# Minibinder design against a BLUF domain protein from Chthoniobacter flavus

The binder covered a surface of this BLUF domain protein formed mostly by loops, with small contributions from strands and helices. Exposed hydrophobic side chains lay there among polar and charged ones. Every structure and effect on binding described here was computed by a predictive model, and none was measured.

Target sequence: MARNEANIGTMVTTKGSTVLHSVLYVSTAQVLFTAPRMEELLTKSRASNARQQITGLLLYRDGAFMQFLEGPEGAVERLFRKIKADERHFAIVTISEGAIPQRRFPDSPMGFHNLRDHAVRALPGFAEFAETSLSMSEFCDEPGRAMQLLGVFERGR

Starting 67-residue binder: METEYEKALKEAKEITKEMEKKLEEMIKNGMSKEEAKKEALKYLDKNPYIPPLSKVNRIDLFLKKFD

Folding the sequences together gives this model.
């Protein structure tokens, strides 16, 4: 009692360190990413994300990106700031952002799919996205549709 | 020494900056956004590394400044 009154507010430790945060965004590559260049990006991202307890998914098609990131709020926010400053893409539009109750991609520091790959075309639920351009105009007013696309690549939602 | 990717990135950024300058002039001189967009696309088509969606998005993002 006396301790709380003497050190107002400081006696209550914040226990929100378990709050998960997510960001879903689309963006446009400045130039086409070749497969070797994409692999370099993924290698660096996976190492960094694993250290920061970040998981997620990166989708690519014809110079367009869609990325979902999830993890500790501070880590996700810092990463997203770096992503927004990355000169290799632009026209970055946030589709969804905020606290989430659980991870959607818990086993993957950065999953990746090129939507032109034949293996993707065979996935259950992908057919209605076969012609997607990953564009802002396709998803900005329909975040549920973007979440549905992510769901094609989830395991056991 | 620059890699091919770094060179392509540099060239794409340069032509985009030139396109933005040209687009601003066209709008200021009274050209409609639709007409200016068509001219800007022709300008960006000179660069072989910029994907079609990237060309449209560069122009649309810049034109939002005139709303």
């Amino acid at each position: 009692m006396a301790r709380n009154e003497a050190n107002i507010g400081t006696m209550v430790t914040t226990k929100g360190s378990t709050v998960l945060h997510s960001v879903l965004y689309v963006s446009t590559a400045q130039v086409l990413f070749t497969a070797p260049r994409m692999e370099e990006l993924l290698t660096k991202s996976r190492a960094s994300n694993a250290r920061q307890q970040i998981t997620g998914l990166l989708l690519y098609r014809d110079g367009a990106f869609m990325q979902f990131l999830e993890g500790p709020e501070g880590a996700v926010e810092r990463l997203f700031r770096k992503i927004k400053a990355d000169e290799r893409h632009f026209a970055i539009v946030t589709i969804s952002e905020g606290a989430i109750p659980q991870r959607r991609f818990p086993d993957s520091p950065m999953g990746f799919h090129n939507l032109r790959d034949h293996a993707v075309r065979a996935l259950p639920g992908f057919a209605e996205f076969a012609e997607t351009s990953l564009s802002m105009s396709e998803f900005c007013d329909e975040p549920g549709r973007a979440m549905q696309l992510l769901g094609v690549f989830e395991r056991g939602r | 020494m620059e890699t091919e990717y770094e060179k392509a990135l540099k060239e794409a950024k340069e032509i985009t900056k030139e396109m933005e300058k040209k687009l601003e002039e066209m709008i200021k001189n009274g050209m409609s956004k639709e007409e200016a967009k068509k001219e800007a696309l022709k300008y960006l088509d000179k660069n072989p590394y910029i994907p079609p969606l990237s060309k449209v998005n560069r122009i649309d993002l810049f034109l939002k400044k005139f709303d």

In the starting model, binder helix 1 and the loop carrying Tyr49 and Pro51 met the target's Gln30–Leu32 stretch. Helix 3 lay against target Thr28, Phe90, Ala91 and Ser133. Each candidate was made from the parent, the best design up to that point.

## A8F + S54K + N57D + K64E

It seems that these changes, placed together in the parent, were highly unfavorable to predicted binding. The candidate had no reliable bound arrangement. In the parent's helix 3, Ser54 hydrogen-bonded to the backbone of target Ala29 and Asn57 to target Thr28, while Ala8 and Lys64 only grazed the target. Disturbing those bonds may have mattered, but no single change could be blamed.

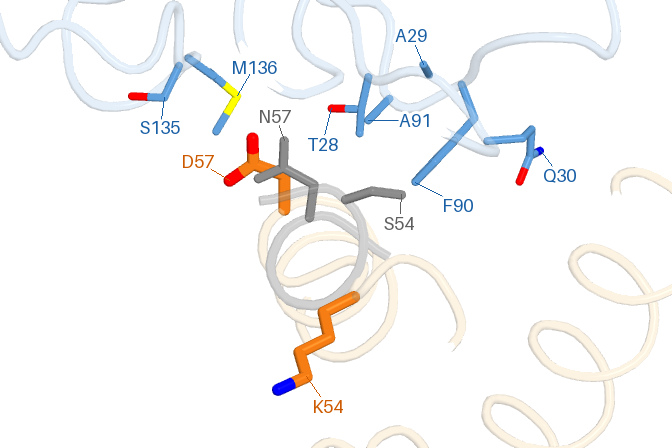
S54K and N57D laid onto the parent's pose near target Thr28, Ala29 and Phe90, with old side chains gray, new ones orange and target residues blue. Dashes in these pictures mark polar contacts in a single prediction; the description keeps to bonds found in a majority of the models.

## L9E + L53K + S54D + L61E

As for this set, the binder ended up with far worse predicted binding. The model could not place it with confidence. Binder leucines 9, 53 and 61 had rested against target Gln30, Ser133 and Ala91, respectively. Charges are costly to bury in such places, and aspartate at 54 could not donate serine's hydrogen bond, so several explanations were plausible.

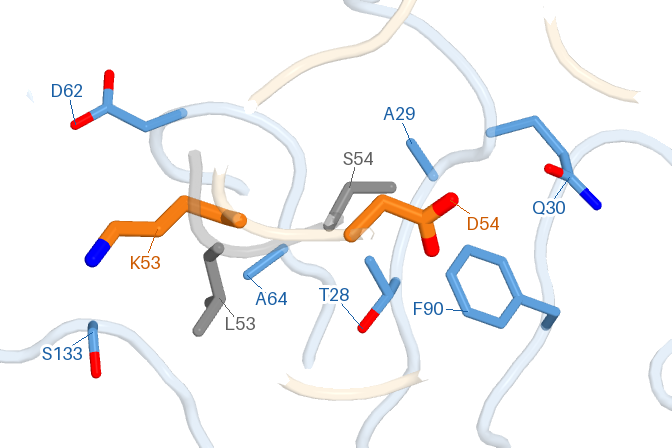
L53K and S54D laid onto the parent's pose near target Ala29, Phe90 and Ser133.

## L9P

Computationally, the binder carrying L9P bound unfavorably compared with the parent. Leu9 had leaned on target Gln30, and the candidate found no dependable pose. Proline shortens the side chain and lacks the backbone NH that a helix needs, so distortion of helix 1 may have added to the lost packing.

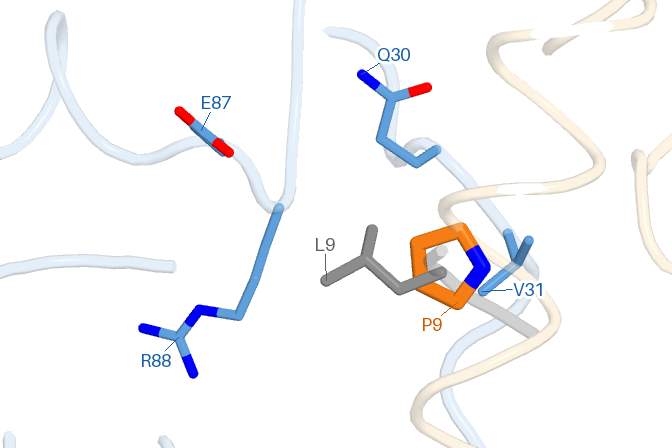
L9P near target Gln30 and Val31.

## P51K

If P51K were made, binding would probably be compromised. Pro51, in the binder's loop, had nestled against target Val31, Leu32, Asp62 and Gly63, whereas the lysine version's placement was uncertain. Despite the nearby aspartate, this spot appeared to suit a compact, rigid ring better than a flexible charged chain.

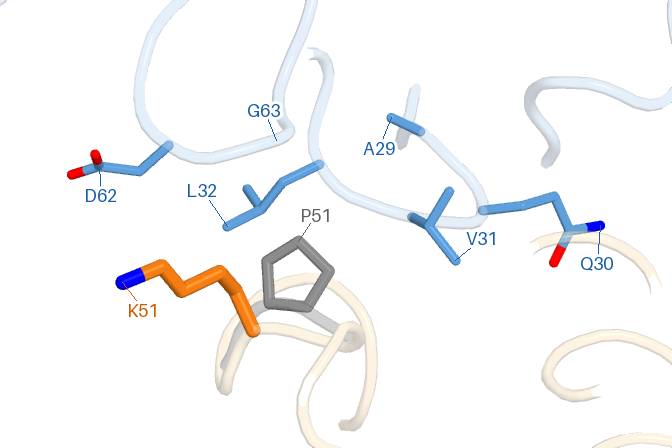
P51K near target Val31, Leu32, Asp62 and Gly63.

## Y5Q + L9R + N57D + R58L

This combination seemed strongly unfavorable to binding in the model. No trustworthy complex emerged. It removed the Tyr5 ring from target Val31, Arg37 and Arg88, along with Arg58's hydrogen bonds to the side chain and backbone of target Gln30. The contacts of Leu9 and Asn57 were altered too, so the cause stayed unresolved.

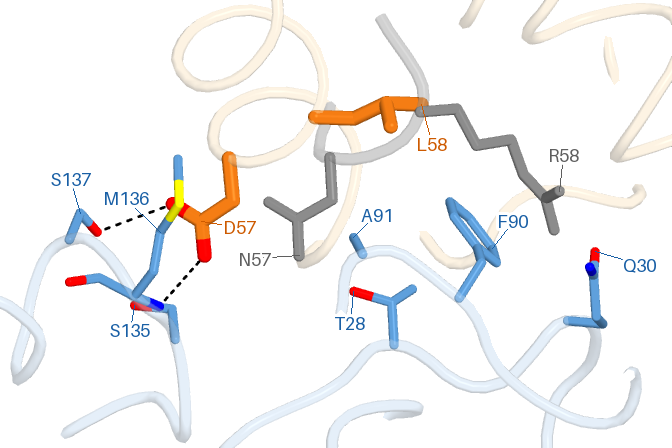
N57D and R58L near target Thr28, Gln30 and Phe90.

## Y5W

With Y5W, the binder ended up with better predicted binding. The tryptophan in helix 1 kept tyrosine's contacts with target Val31, Arg37 and Arg88 and also reached Phe33. A broader aromatic face likely suited this patch, since it can cover hydrophobic groups and lie against arginines. Elsewhere, binder Leu53 gained a backbone hydrogen bond with target Asp62 and packing against Ala64. This candidate became the parent.

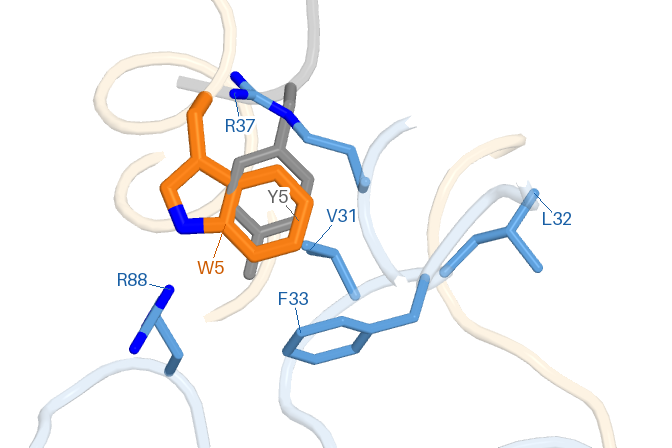
Y5W near target Val31, Phe33, Arg37 and Arg88.

## A12Q

Computationally, the A12Q binder compared very unfavorably with the parent. Ala12 in helix 1 had only brushed target Gln30 and Val31, and the glutamine version could not be docked reliably. Those light contacts did not explain so large a loss.

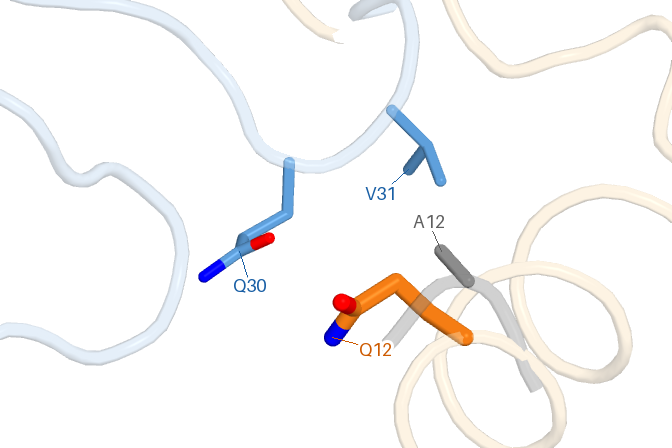
A12Q near target Gln30 and Val31.

## L9M + P51D + L53M + S54H

If these changes were made, binding would probably be severely compromised. The candidate's pose was unresolved. Aspartate at 51 put a negative charge where proline had touched target Asp62, and histidine added bulk where Ser54 bonded to the Ala29 backbone. Either could have hurt, as could exchanging two packed leucines for more flexible methionines.

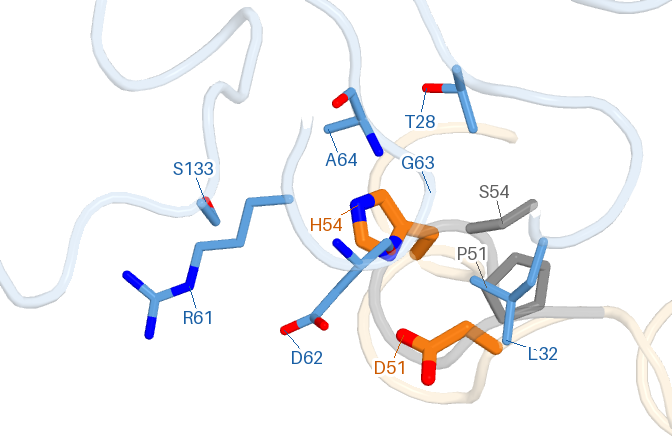
S54H and P51D near target Thr28, Leu32, Asp62 and Gly63.

## K13T

K13T appeared highly unfavorable to predicted binding. Lys13 in helix 1 had formed a salt bridge with target Glu87, but the short, neutral threonine made no lasting contact. Binder Trp5 gained a hydrogen bond to the target's Leu32 backbone, while Pro51 lost Gly63 and Leu53 lost Asp62. The charge pair probably helped hold the whole binder in position.

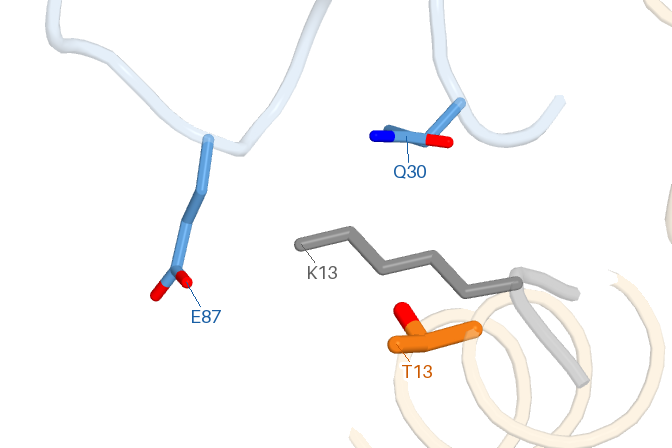
K13T near target Gln30 and Glu87.

## P52V + L53M + R58Y + K64Y

As for these helix 3 changes, the binder was predicted to bind much worse. Val52 gave up proline's contact with target Asp62, and Met53 only skimmed Ser133 where leucine had also engaged Arg61, Asp62 and Ala64. Tyr58 lay against target Phe90 and Ala91 but lacked arginine's hydrogen bonds to Gln30, and binder Ser54 lost its bond to Ala29. New packing, including Tyr64 on target Met136, apparently could not compensate.

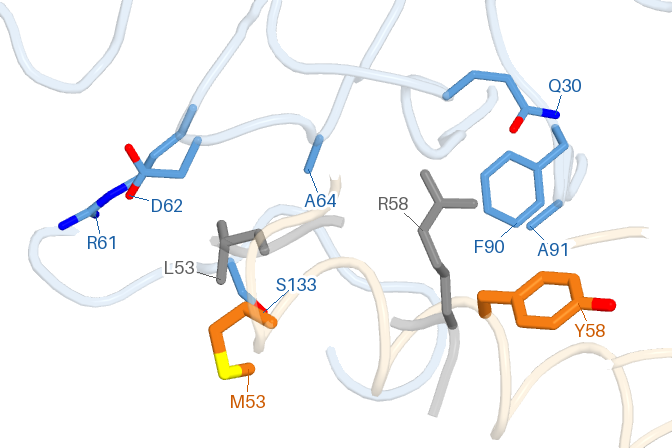
R58Y and L53M near target Gln30, Asp62, Phe90 and Ser133.

## A12Q + I15V + N47Y + R58K

Computationally, the binder carrying this set bound far more favorably than the parent. Gln12 settled against target Gln30 and Val31, which alanine had only grazed. Lys58 kept a hydrogen bond to Gln30 and contact with Phe90, while giving up arginine's bond to the Gln30 backbone. Positions 15 and 47 made no persistent target contact before or after. Binder Trp5 gained a hydrogen bond to the Leu32 backbone, and Leu53 shifted from Asp62 and Ala64 to Thr28 and Ser135.

Because A12Q alone had fared badly in the same parent, its effect evidently depended on its companions. Perhaps the slimmer lysine left room for glutamine around Gln30, but no candidate isolated that idea. All four changes were carried forward into the new parent.

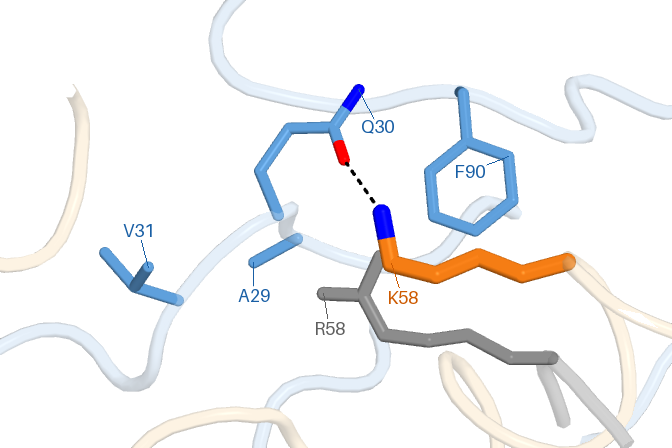
R58K near target Gln30 and Phe90.

## A8F

If A8F were made, binding would probably be about unchanged. Phenylalanine in helix 1 packed against target Val31, which alanine had scarcely reached, and binder Pro51 picked up Ala29. However, Trp5 lost its contact with Val31, suggesting that one ring merely replaced the other there. The parent kept Ala8.

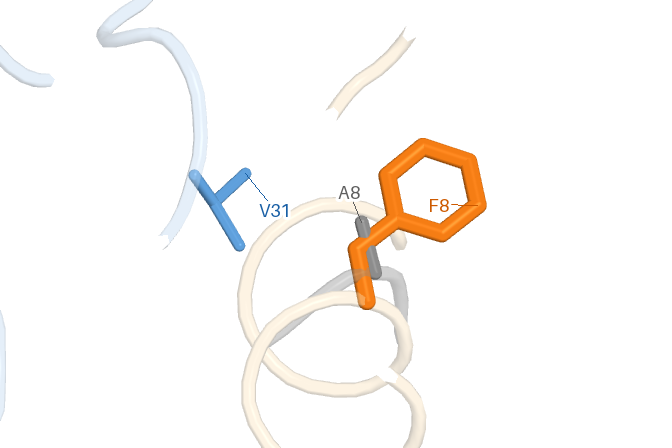
A8F beside target Val31.

## K58E

Placed in the parent, K58E seemed very unfavorable to modelled binding. Lys58 had hydrogen-bonded to target Gln30 and lain against Phe90, and the glutamate version had no convincing pose. Lysine and arginine both offer a long chain ending in a positive hydrogen-bond donor, which probably suits this glutamine and aromatic ring better than a shorter acid does.

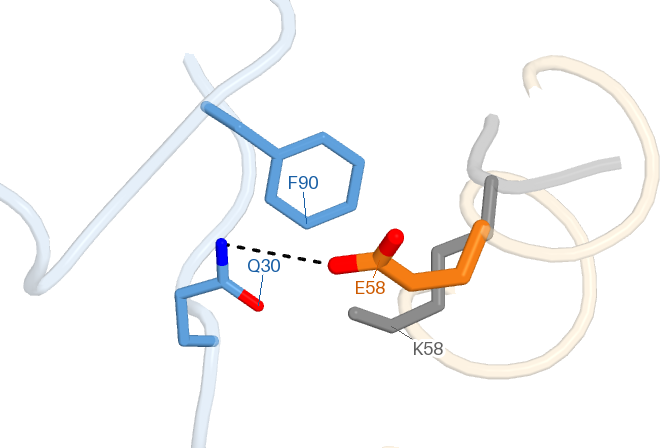
K58E near target Gln30 and Phe90.

## L53Q + S54V + N57D + K58I

With this set, predicted binding ended up far weaker. The model could not settle on a complex. In the parent, Ser54 and Asn57 hydrogen-bonded to target Thr28, Ser54 also to the Ala29 backbone, and Lys58 to Gln30. The changes stripped these side-chain donors from helix 3 and made Leu53 polar, leaving their individual effects inseparable.

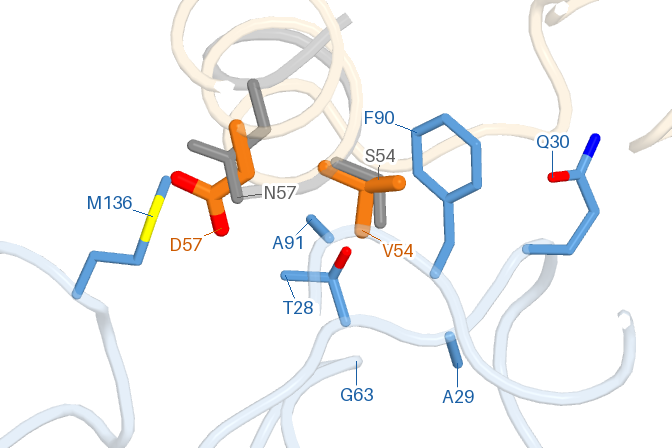
N57D and S54V near target Thr28, Ala29 and Phe90.

## S54L

In the computation, the S54L binder fell far short of the parent. Leucine touched target Gln30 and Phe90 but could not make serine's hydrogen bonds to Thr28 and Ala29. Binder Gln12 traded packing on Gln30 for hydrogen bonds, Trp5 lost its bond to Leu32, and Tyr49 lost Val31. A small hydroxyl side chain therefore seemed to fit best, consistent with the poor results of every set that replaced Ser54.

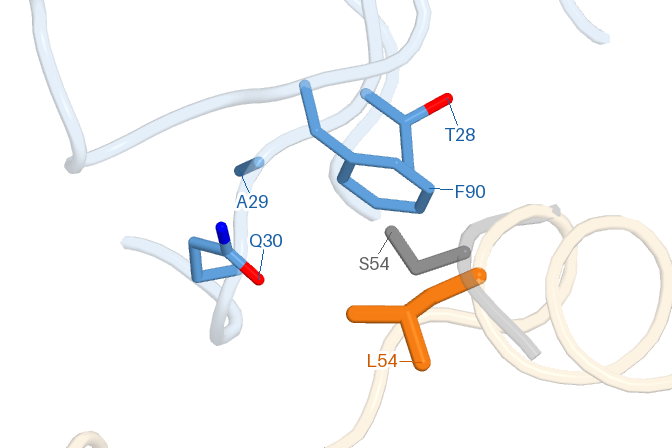
S54L near target Thr28, Ala29, Gln30 and Phe90.

## E6Y + L9Y + Q12N + P51R

If these changes were made, binding would be expected to suffer greatly. No pose was well supported. Glu6 had no stable target contact, but Leu9 and Gln12 had covered target Gln30 and Val31, and Pro51 had met Val31, Leu32 and Gly63. Arginine at 51 echoed the earlier lysine change, although the helix 1 changes could also have contributed.

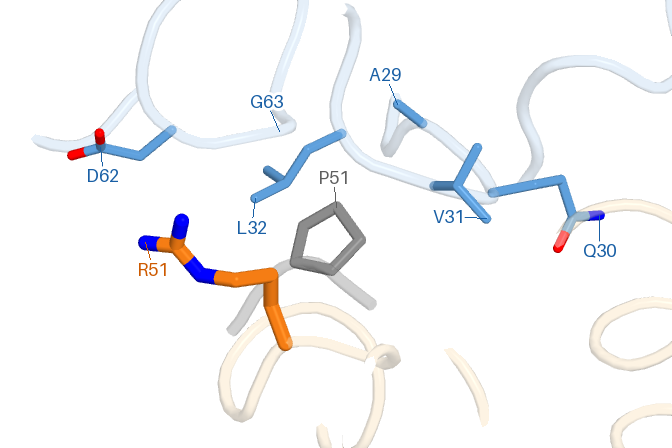
P51R near target Val31, Leu32, Asp62 and Gly63.

## The resulting design

The best design carried Y5W + A12Q + I15V + N47Y + R58K. Its interface was modelled with confidence, and its predicted binding was far better than the starting binder's.

Final sequence: METEWEKALKEQKEVTKEMEKKLEEMIKNGMSKEEAKKEALKYLDKYPYIPPLSKVNKIDLFLKKFD

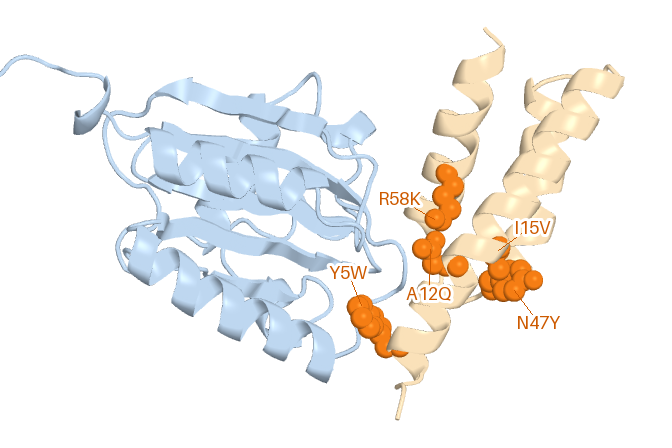
The whole final complex, with the target pale blue, the binder pale orange and side chains that differ from the start as orange spheres.

## What this target wants from a binder

The predictions favored close coverage of the target's Gln30–Phe33 loop. That meant a large aromatic at binder position 5, reaching Phe33 and both Arg37 and Arg88, a helix-compatible leucine at 9, and a compact proline at 51. Gln12 fitted only in company with I15V + N47Y + R58K. Tyr49, never varied, paired its backbone with target Leu32.

The favored polar anchors were Lys13 for target Glu87, a small hydroxyl at 54 for Thr28 and Ala29, and a long positive donor at 58 for Gln30 and Phe90. Leu53, Asn57 and Leu61 completed the helix 3 face, but were changed only in sets, so the evidence for keeping them was weaker.

The predictions argued against proline at 9, charge at 51, a short neutral residue at 13, bulk at 54 and an acid at 58. Extra aromatic bulk at 8 brought no predicted gain.